# Tuning a minibinder against D-alanine–poly(phosphoribitol) ligase subunit 2

Target sequence: MNEAQFEQKVRCLLAEACGSSAALNEGADLLETGLLDSLALITLLAGLEDMGVEIQPTQVERDAFRTADSIAELCKTFARQAGVVV

Starting binder sequence: NRIIDRYIRIFHNAFYIAIQYKSEKEGRKFSDSEIEEILKSEFEKKKPKLAKALGVTEDMLEYIYKSAKEFVIEKMQ

Predicted starting complex, target first:
């Protein structure tokens, strides 16, 4: 799949995991607001692995999960490395 | 079982992120007992929802939770 299709899937997954499209708002702090709680994180990580992307959180800066944009960039980096995107 | 092991890994990764965020926000490391309390409080609130979402029994979810919790505590040392 191309990067644009992949990013769209990641953003859809994130909104679903958080239970709100507010998770996609520019600059929304998902950790501070509590939108990305432990359940949402489990759902997000499971959905990413279903798409062939396995995130190793010990290899990632702690702020990488703070916003939709940072999550999208993180996921695209891992997707390129995994050969999920062209 | 591969599905159980997959969820154990996913759970401990999610718990790691959540605890690291709280630790950074409060500017301190948590003791093992504090980590247990944080994770147990969140897990008990969400257990029925998680079991339904993952398509597993609550007993199986309890096993997954306990395994993931032990890994996070060991890693947060």

The target was D-alanine–poly(phosphoribitol) ligase subunit 2 from Fournierella, and the binder was a helical miniprotein of 77 residues. The site on the target included a nonpolar surface formed by L31, L39, L41, I42 and A46 in helices and by P57 and F65 in loops. Around it lay polar S38, T43 and T58, acidic E32, D37, E49, D50, E54 and D63, and basic R62 and R66. Helix 1 of the binder ran across most of this surface, while helix 2 met the stretch from target D37 to I42.

Each variant was made from the best design so far, called the template, and compared with it. All structures and outcomes described here are predictions from a model, and none has been checked by experiment.

## 1. A18I

A18, in helix 1 of the binder, only grazed target L41. With isoleucine in its place, the variant was predicted to bind more tightly and became the template.

I18 rested against L41, and contacts also appeared between binder Y21 and target R66 and between binder K46 and target D37. The larger, branched side chain probably filled space beside the leucine that a methyl group had left open.

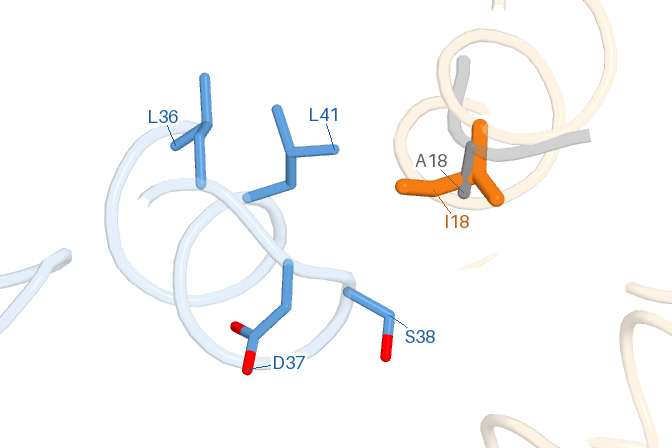
A18I beside target L36, D37, S38 and L41, with the old side chain in gray, the new one in orange and target residues in blue. Dashes in these pictures mark polar contacts in a single prediction; the description keeps to bonds found in a majority of the models.

## 2. K45R

Binder K45 sat in helix 2 and made no lasting contact with the target. Exchanging it for arginine left predicted affinity essentially unchanged, so the template kept lysine.

R45 did not engage the target either. The change preserved the positive charge and apparently offered the interface nothing new.

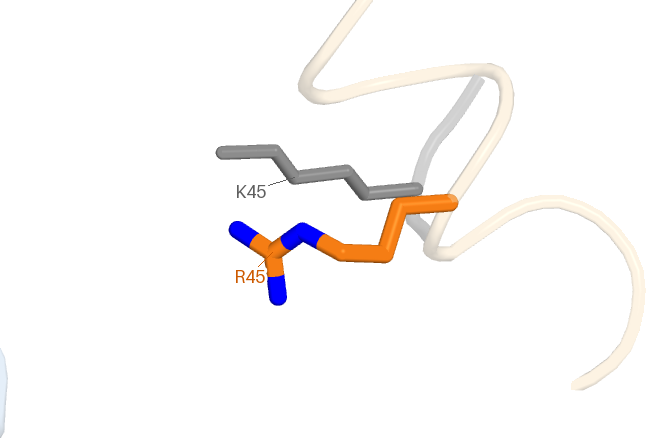
K45R, with no target residue near enough to be shown.

## 3. E24K

In helix 1, binder E24 lay against target R62 and formed a salt bridge with it. Reversing the charge with lysine was neither favored nor disfavored by the calculation, and E24 stayed.

K24 paired with the neighboring target residue, D63. Because the target presented opposite charges side by side, the variant seems to have traded one salt bridge for another of similar worth.

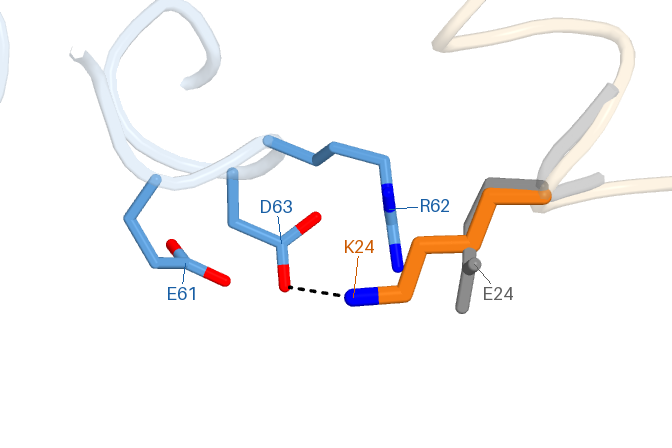
E24K beside target E61, R62 and D63.

## 4. A14E

Binder A14, in the middle of helix 1, nestled against target L41 and I42. When it was replaced by glutamate, predicted affinity decreased sharply, and the change was discarded.

E14 still touched both residues and added a hydrogen bond to target S38. Binder E42, however, lost its own hydrogen bond to S38, and binder K46 came away from target L39. New contacts from binder I10 to target L45 and from binder A53 to target L39 did not make up the difference. The likely problem was a bulky carboxylate in a snug nonpolar spot, where a hydrogen bond seldom repays the cost of stripping water from a charge.

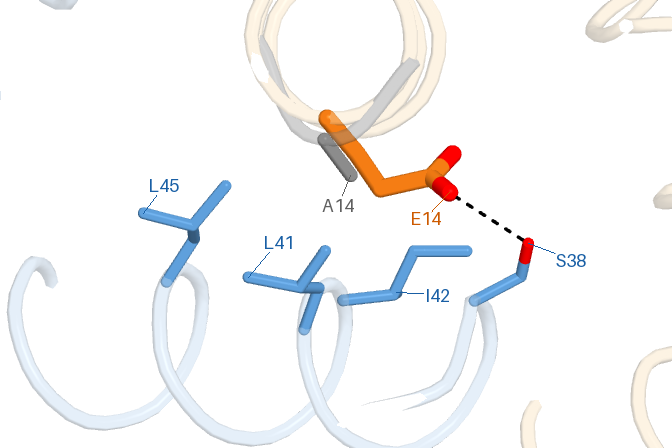
A14E among target S38, L41, I42 and L45.

## 5. E24Y

Binder E24, the salt-bridge partner of target R62, was next changed to tyrosine. This variant performed on a par with the template in silico and was not adopted.

Y24 lay against R62 without the charge pairing. An aromatic ring can sit well against arginine and may have compensated, or the salt bridge may have contributed little in the first place.

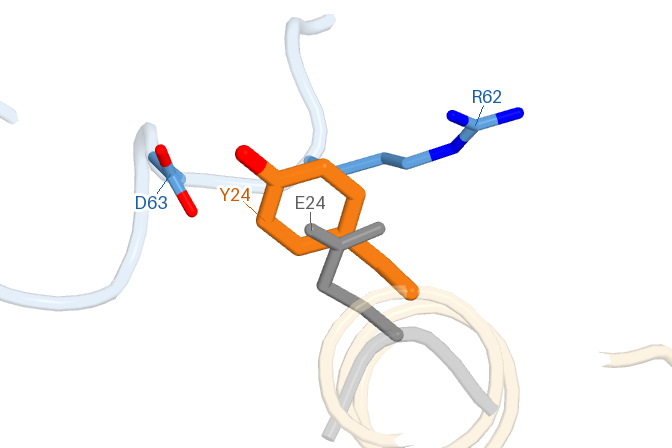
E24Y next to target R62 and D63.

## 6. M60E

M60, in helix 3 of the binder, had no regular partner on the target. Glutamate here made no appreciable difference to predicted affinity, and methionine remained.

E60 also stayed out of the interface, which probably explains why so large a shift in chemistry went unnoticed.

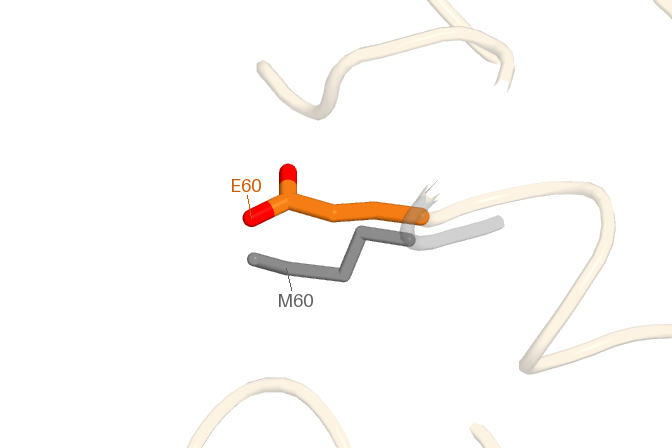
M60E, with no target residue within drawing range.

## 7. K46N

Binder K46, in helix 2, touched target D37 and L39 and formed a salt bridge with D37. The variant carrying asparagine outperformed the template in silico, so K46N was carried forward alongside A18I.

N46 gave up the salt bridge, kept the L39 contact and formed a hydrogen bond with target S38. A short amide may have suited this spot better than a long, flexible lysine, which loses more freedom when held in place. An exposed salt bridge is not always the most useful contact a position can make.

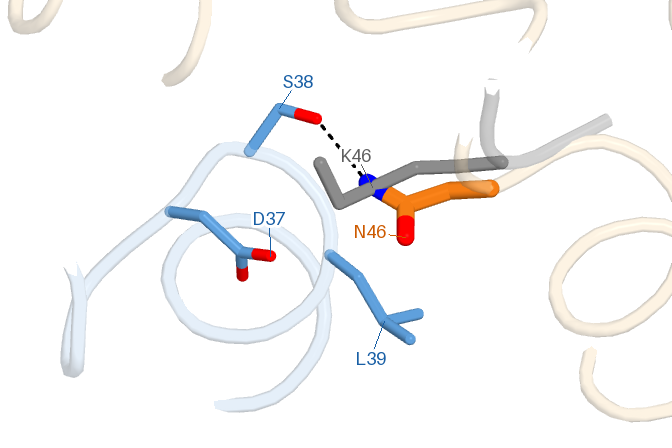
K46N alongside target D37, S38 and L39.

## 8. K45R

In the new template, binder K45 brushed target D37, and the change to arginine was tried in this setting. The calculation showed no preference, and lysine was retained.

R45 made the same marginal contact with D37, presumably too slight for the shape of the charged group to matter.

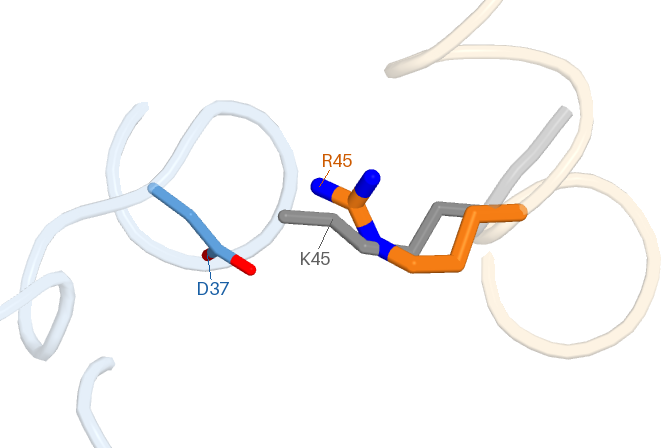
K45R near target D37.

## 9. N13D

Binder N13, in helix 1, leaned on target P57. With aspartate there, the binder was predicted to bind about as tightly as before, and the template stood.

D13 kept the proline contact. Asparagine and aspartate are nearly the same size, so this contact probably depended more on shape than on charge.

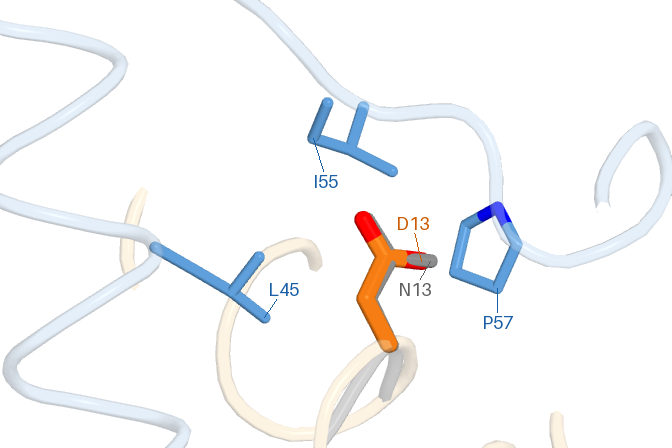
N13D with target L45, I55 and P57.

## 10. E62D

Binder E62, in helix 3, lacked any consistent contact with the target. Predicted affinity held level when it was shortened to aspartate, and the change was set aside.

D62 was likewise unengaged. A conservative change outside the interface would be expected to do little.

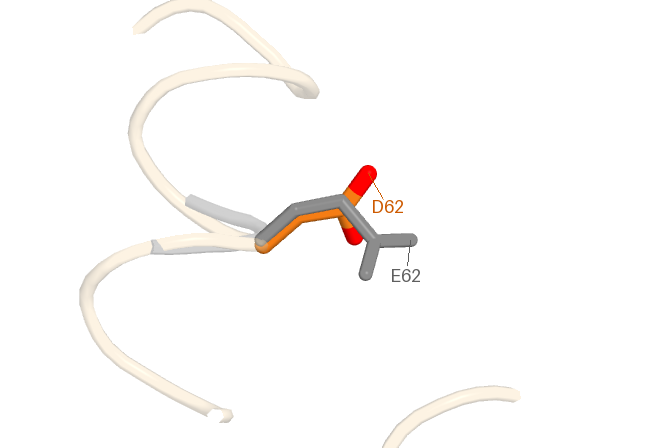
E62D, with no target residue close enough to appear.

## 11. Y21W

Binder Y21, in helix 1, touched target L31 and R66 and formed a hydrogen bond with target E32. The tryptophan variant neither outperformed nor underperformed in silico, so tyrosine stayed.

W21 spread across target L31, L36, L41, R62 and F65 but lacked the E32 hydrogen bond. Binder N13 gained a hydrogen bond to target E54. Against that, binder R6 and K25 lost their salt bridges to target E49 and E32, respectively, K25 approached the like charge of target R62, and binder I10 left target I42. The broader contact of the large ring seems to have been offset elsewhere, a reason to inspect the whole interface after any change.

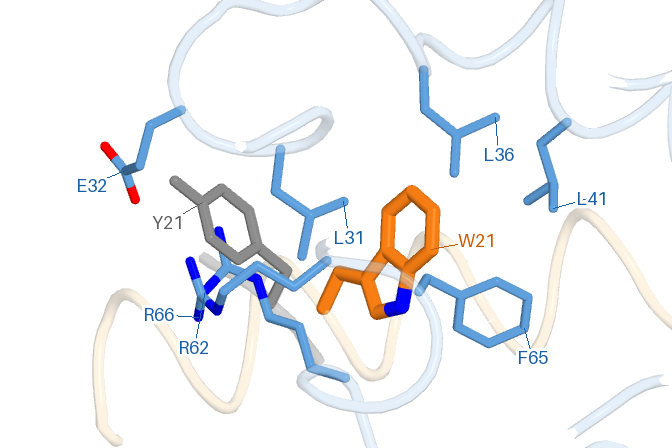
Y21W amid target L31, E32, L36, L41, R62, F65 and R66.

## 12. F15R

Binder F15, in helix 1, made only glancing contact with target S38. With arginine substituted, the variant was predicted to bind far more weakly and was rejected.

R15 found no stable partner on the target, and the contacts of helix 2 changed. Binder N46 lost both its hydrogen bond to target S38 and its contact with target L39, and binder E42 no longer rested on S38, although binder L54 reached target I42. The phenylalanine may have helped to hold the two binder helices in position, a job poorly suited to a charged side chain. Slight contact with the target does not mean that a residue is free to vary.

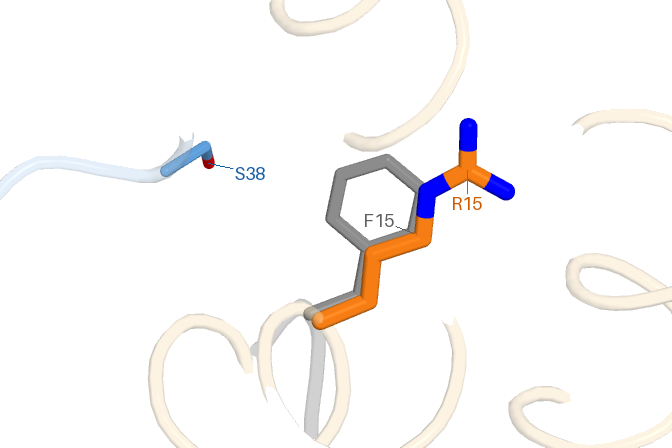
F15R near target S38.

## 13. K75W

Near the end of helix 3, binder K75 touched target T58. Tryptophan at this position brought no clear shift in predicted affinity and was not kept.

W75 met the same threonine and nothing more. The added nonpolar bulk apparently had no pocket to fill.

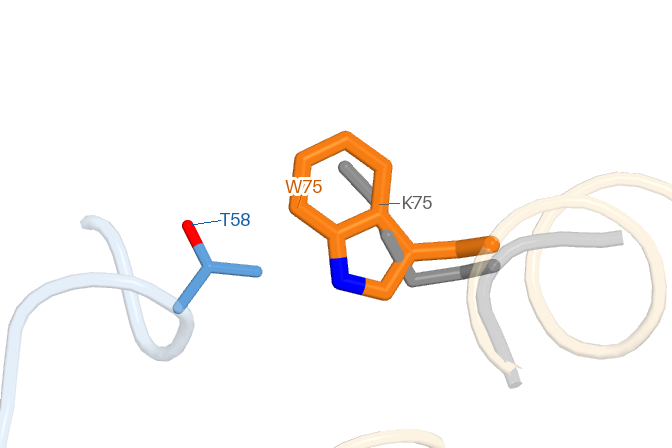
K75W beside target T58.

## 14. K25A

Binder K25, in helix 1, formed a salt bridge with target E32. It was trimmed to alanine, and the calculation rated the two designs alike, leaving K25 in the template.

A25 no longer reached the target, and binder Y21 went from hydrogen bonding with E32 to simply touching it. These polar interactions probably added little net benefit, as is common where water competes for the same groups.

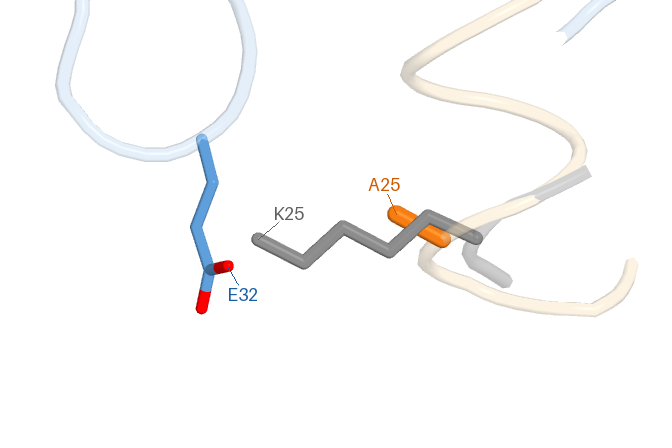
K25A near target E32.

## 15. A53F

Binder A53, in helix 2, had no persistent contact with the target. On changing it to phenylalanine, predicted affinity increased, and A53F joined A18I and K46N in the template.

F53 settled against target T43 and A46, and binder N46 gained a hydrogen bond to target D37. The ring probably spanned a gap that alanine could not, covering the methyl groups of the threonine and alanine and so extending the buried surface.

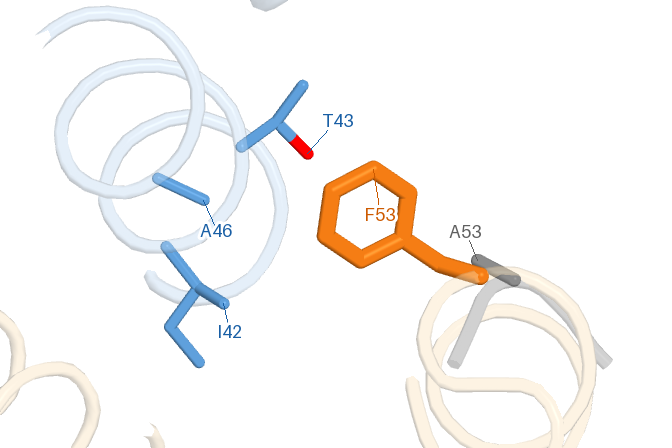
A53F with target I42, T43 and A46.

## 16. I17V

Binder I17, in helix 1, sat among target L41, P57 and F65. The variant with the smaller valine matched the template in silico, and isoleucine was kept.

V17 reached the same residues, while neighboring binder I18 picked up a contact with target D37. This nonpolar patch seemed to accept either branched side chain.

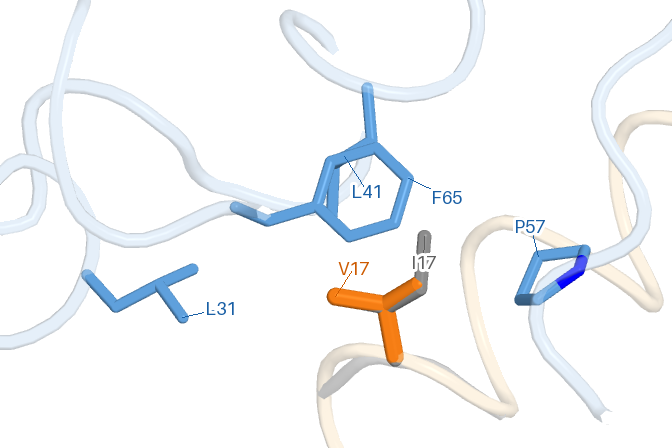
I17V among target L31, L41, P57 and F65.

## 17. N13D

Binder N13 still rested on target P57 when aspartate was tried in the template containing F53. Predicted affinity was again little altered, and asparagine remained.

D13 preserved the contact. The same result in two backgrounds strengthened the inference that this position tolerated a negative charge without profiting from it.

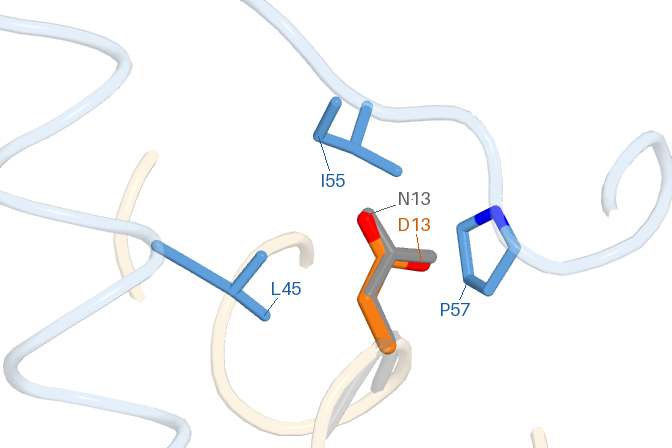
N13D beside target L45, I55 and P57.

## 18. K45R

Binder K45 by now formed a salt bridge with target D37. Replacing it with arginine produced a variant predicted to bind neither more tightly nor more weakly, and the template was unchanged.

R45 made the same bridge, and binder I18 gained a contact with D37. Lysine and arginine thus appeared interchangeable here, whether or not they reached the target.

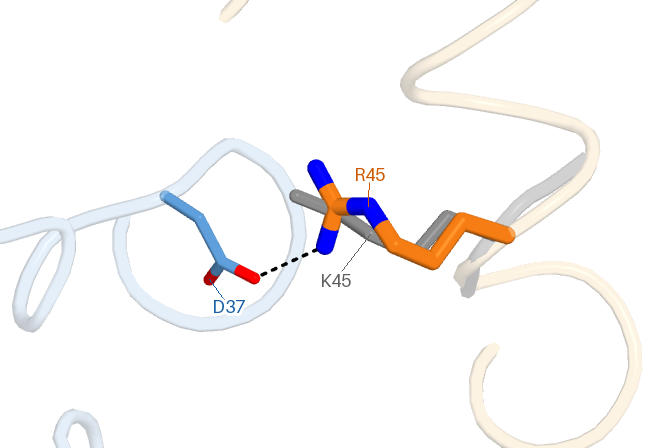
K45R next to target D37.

## The resulting design

The best design combined A18I, K46N and A53F, and it was predicted to bind far more tightly than the starting binder, with a confidently modelled interface.

Final binder sequence: NRIIDRYIRIFHNAFYIIIQYKSEKEGRKFSDSEIEEILKSEFEKNKPKLAKFLGVTEDMLEYIYKSAKEFVIEKMQ

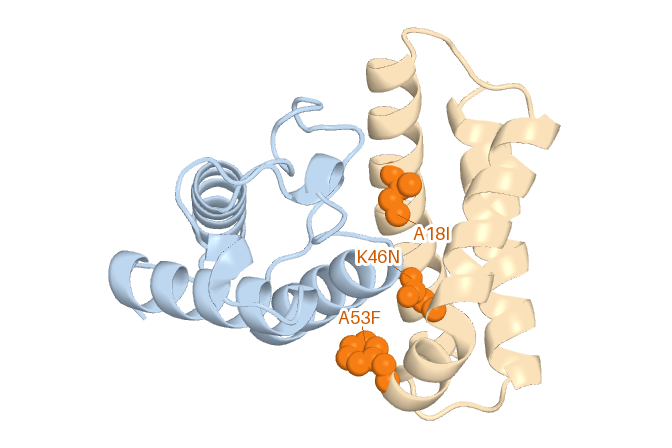
The whole final complex, with the target in pale blue, the binder in pale orange and the side chains changed by A18I/K46N/A53F as orange spheres.

## What this target wants from a binder

The predictions favored close nonpolar coverage of the target's hydrophobic surface. Binder I10, F11, A14, I17 and I18 together covered target L41, I42, A46, P57 and F65, while binder L50 and F53 extended the interface over target L39 and T43. Enlarging alanine helped where there seemed to be room, with a branched aliphatic side chain at binder position 18 and an aromatic ring at 53. Extra bulk at 21 or 75 brought no net gain.

Beside target D37 and S38, the calculation preferred a short, hydrogen-bonding asparagine to lysine at binder position 46, with binder E42 also bonding to S38. Binder R6 and R9 paired with the target's acidic E49, D50 and E54, although neither arginine was varied. The changes tried at binder positions 13, 24, 25 and 45 made little difference, as did those outside the interface at 60 and 62.

The predictions argued most strongly against glutamate at binder position 14 and arginine at 15, both of which also disturbed the contacts of helix 2 with target S38 and L39. They favored keeping a small nonpolar residue at 14 and a large nonpolar one at 15, and leaving charged side chains to the rim of the site.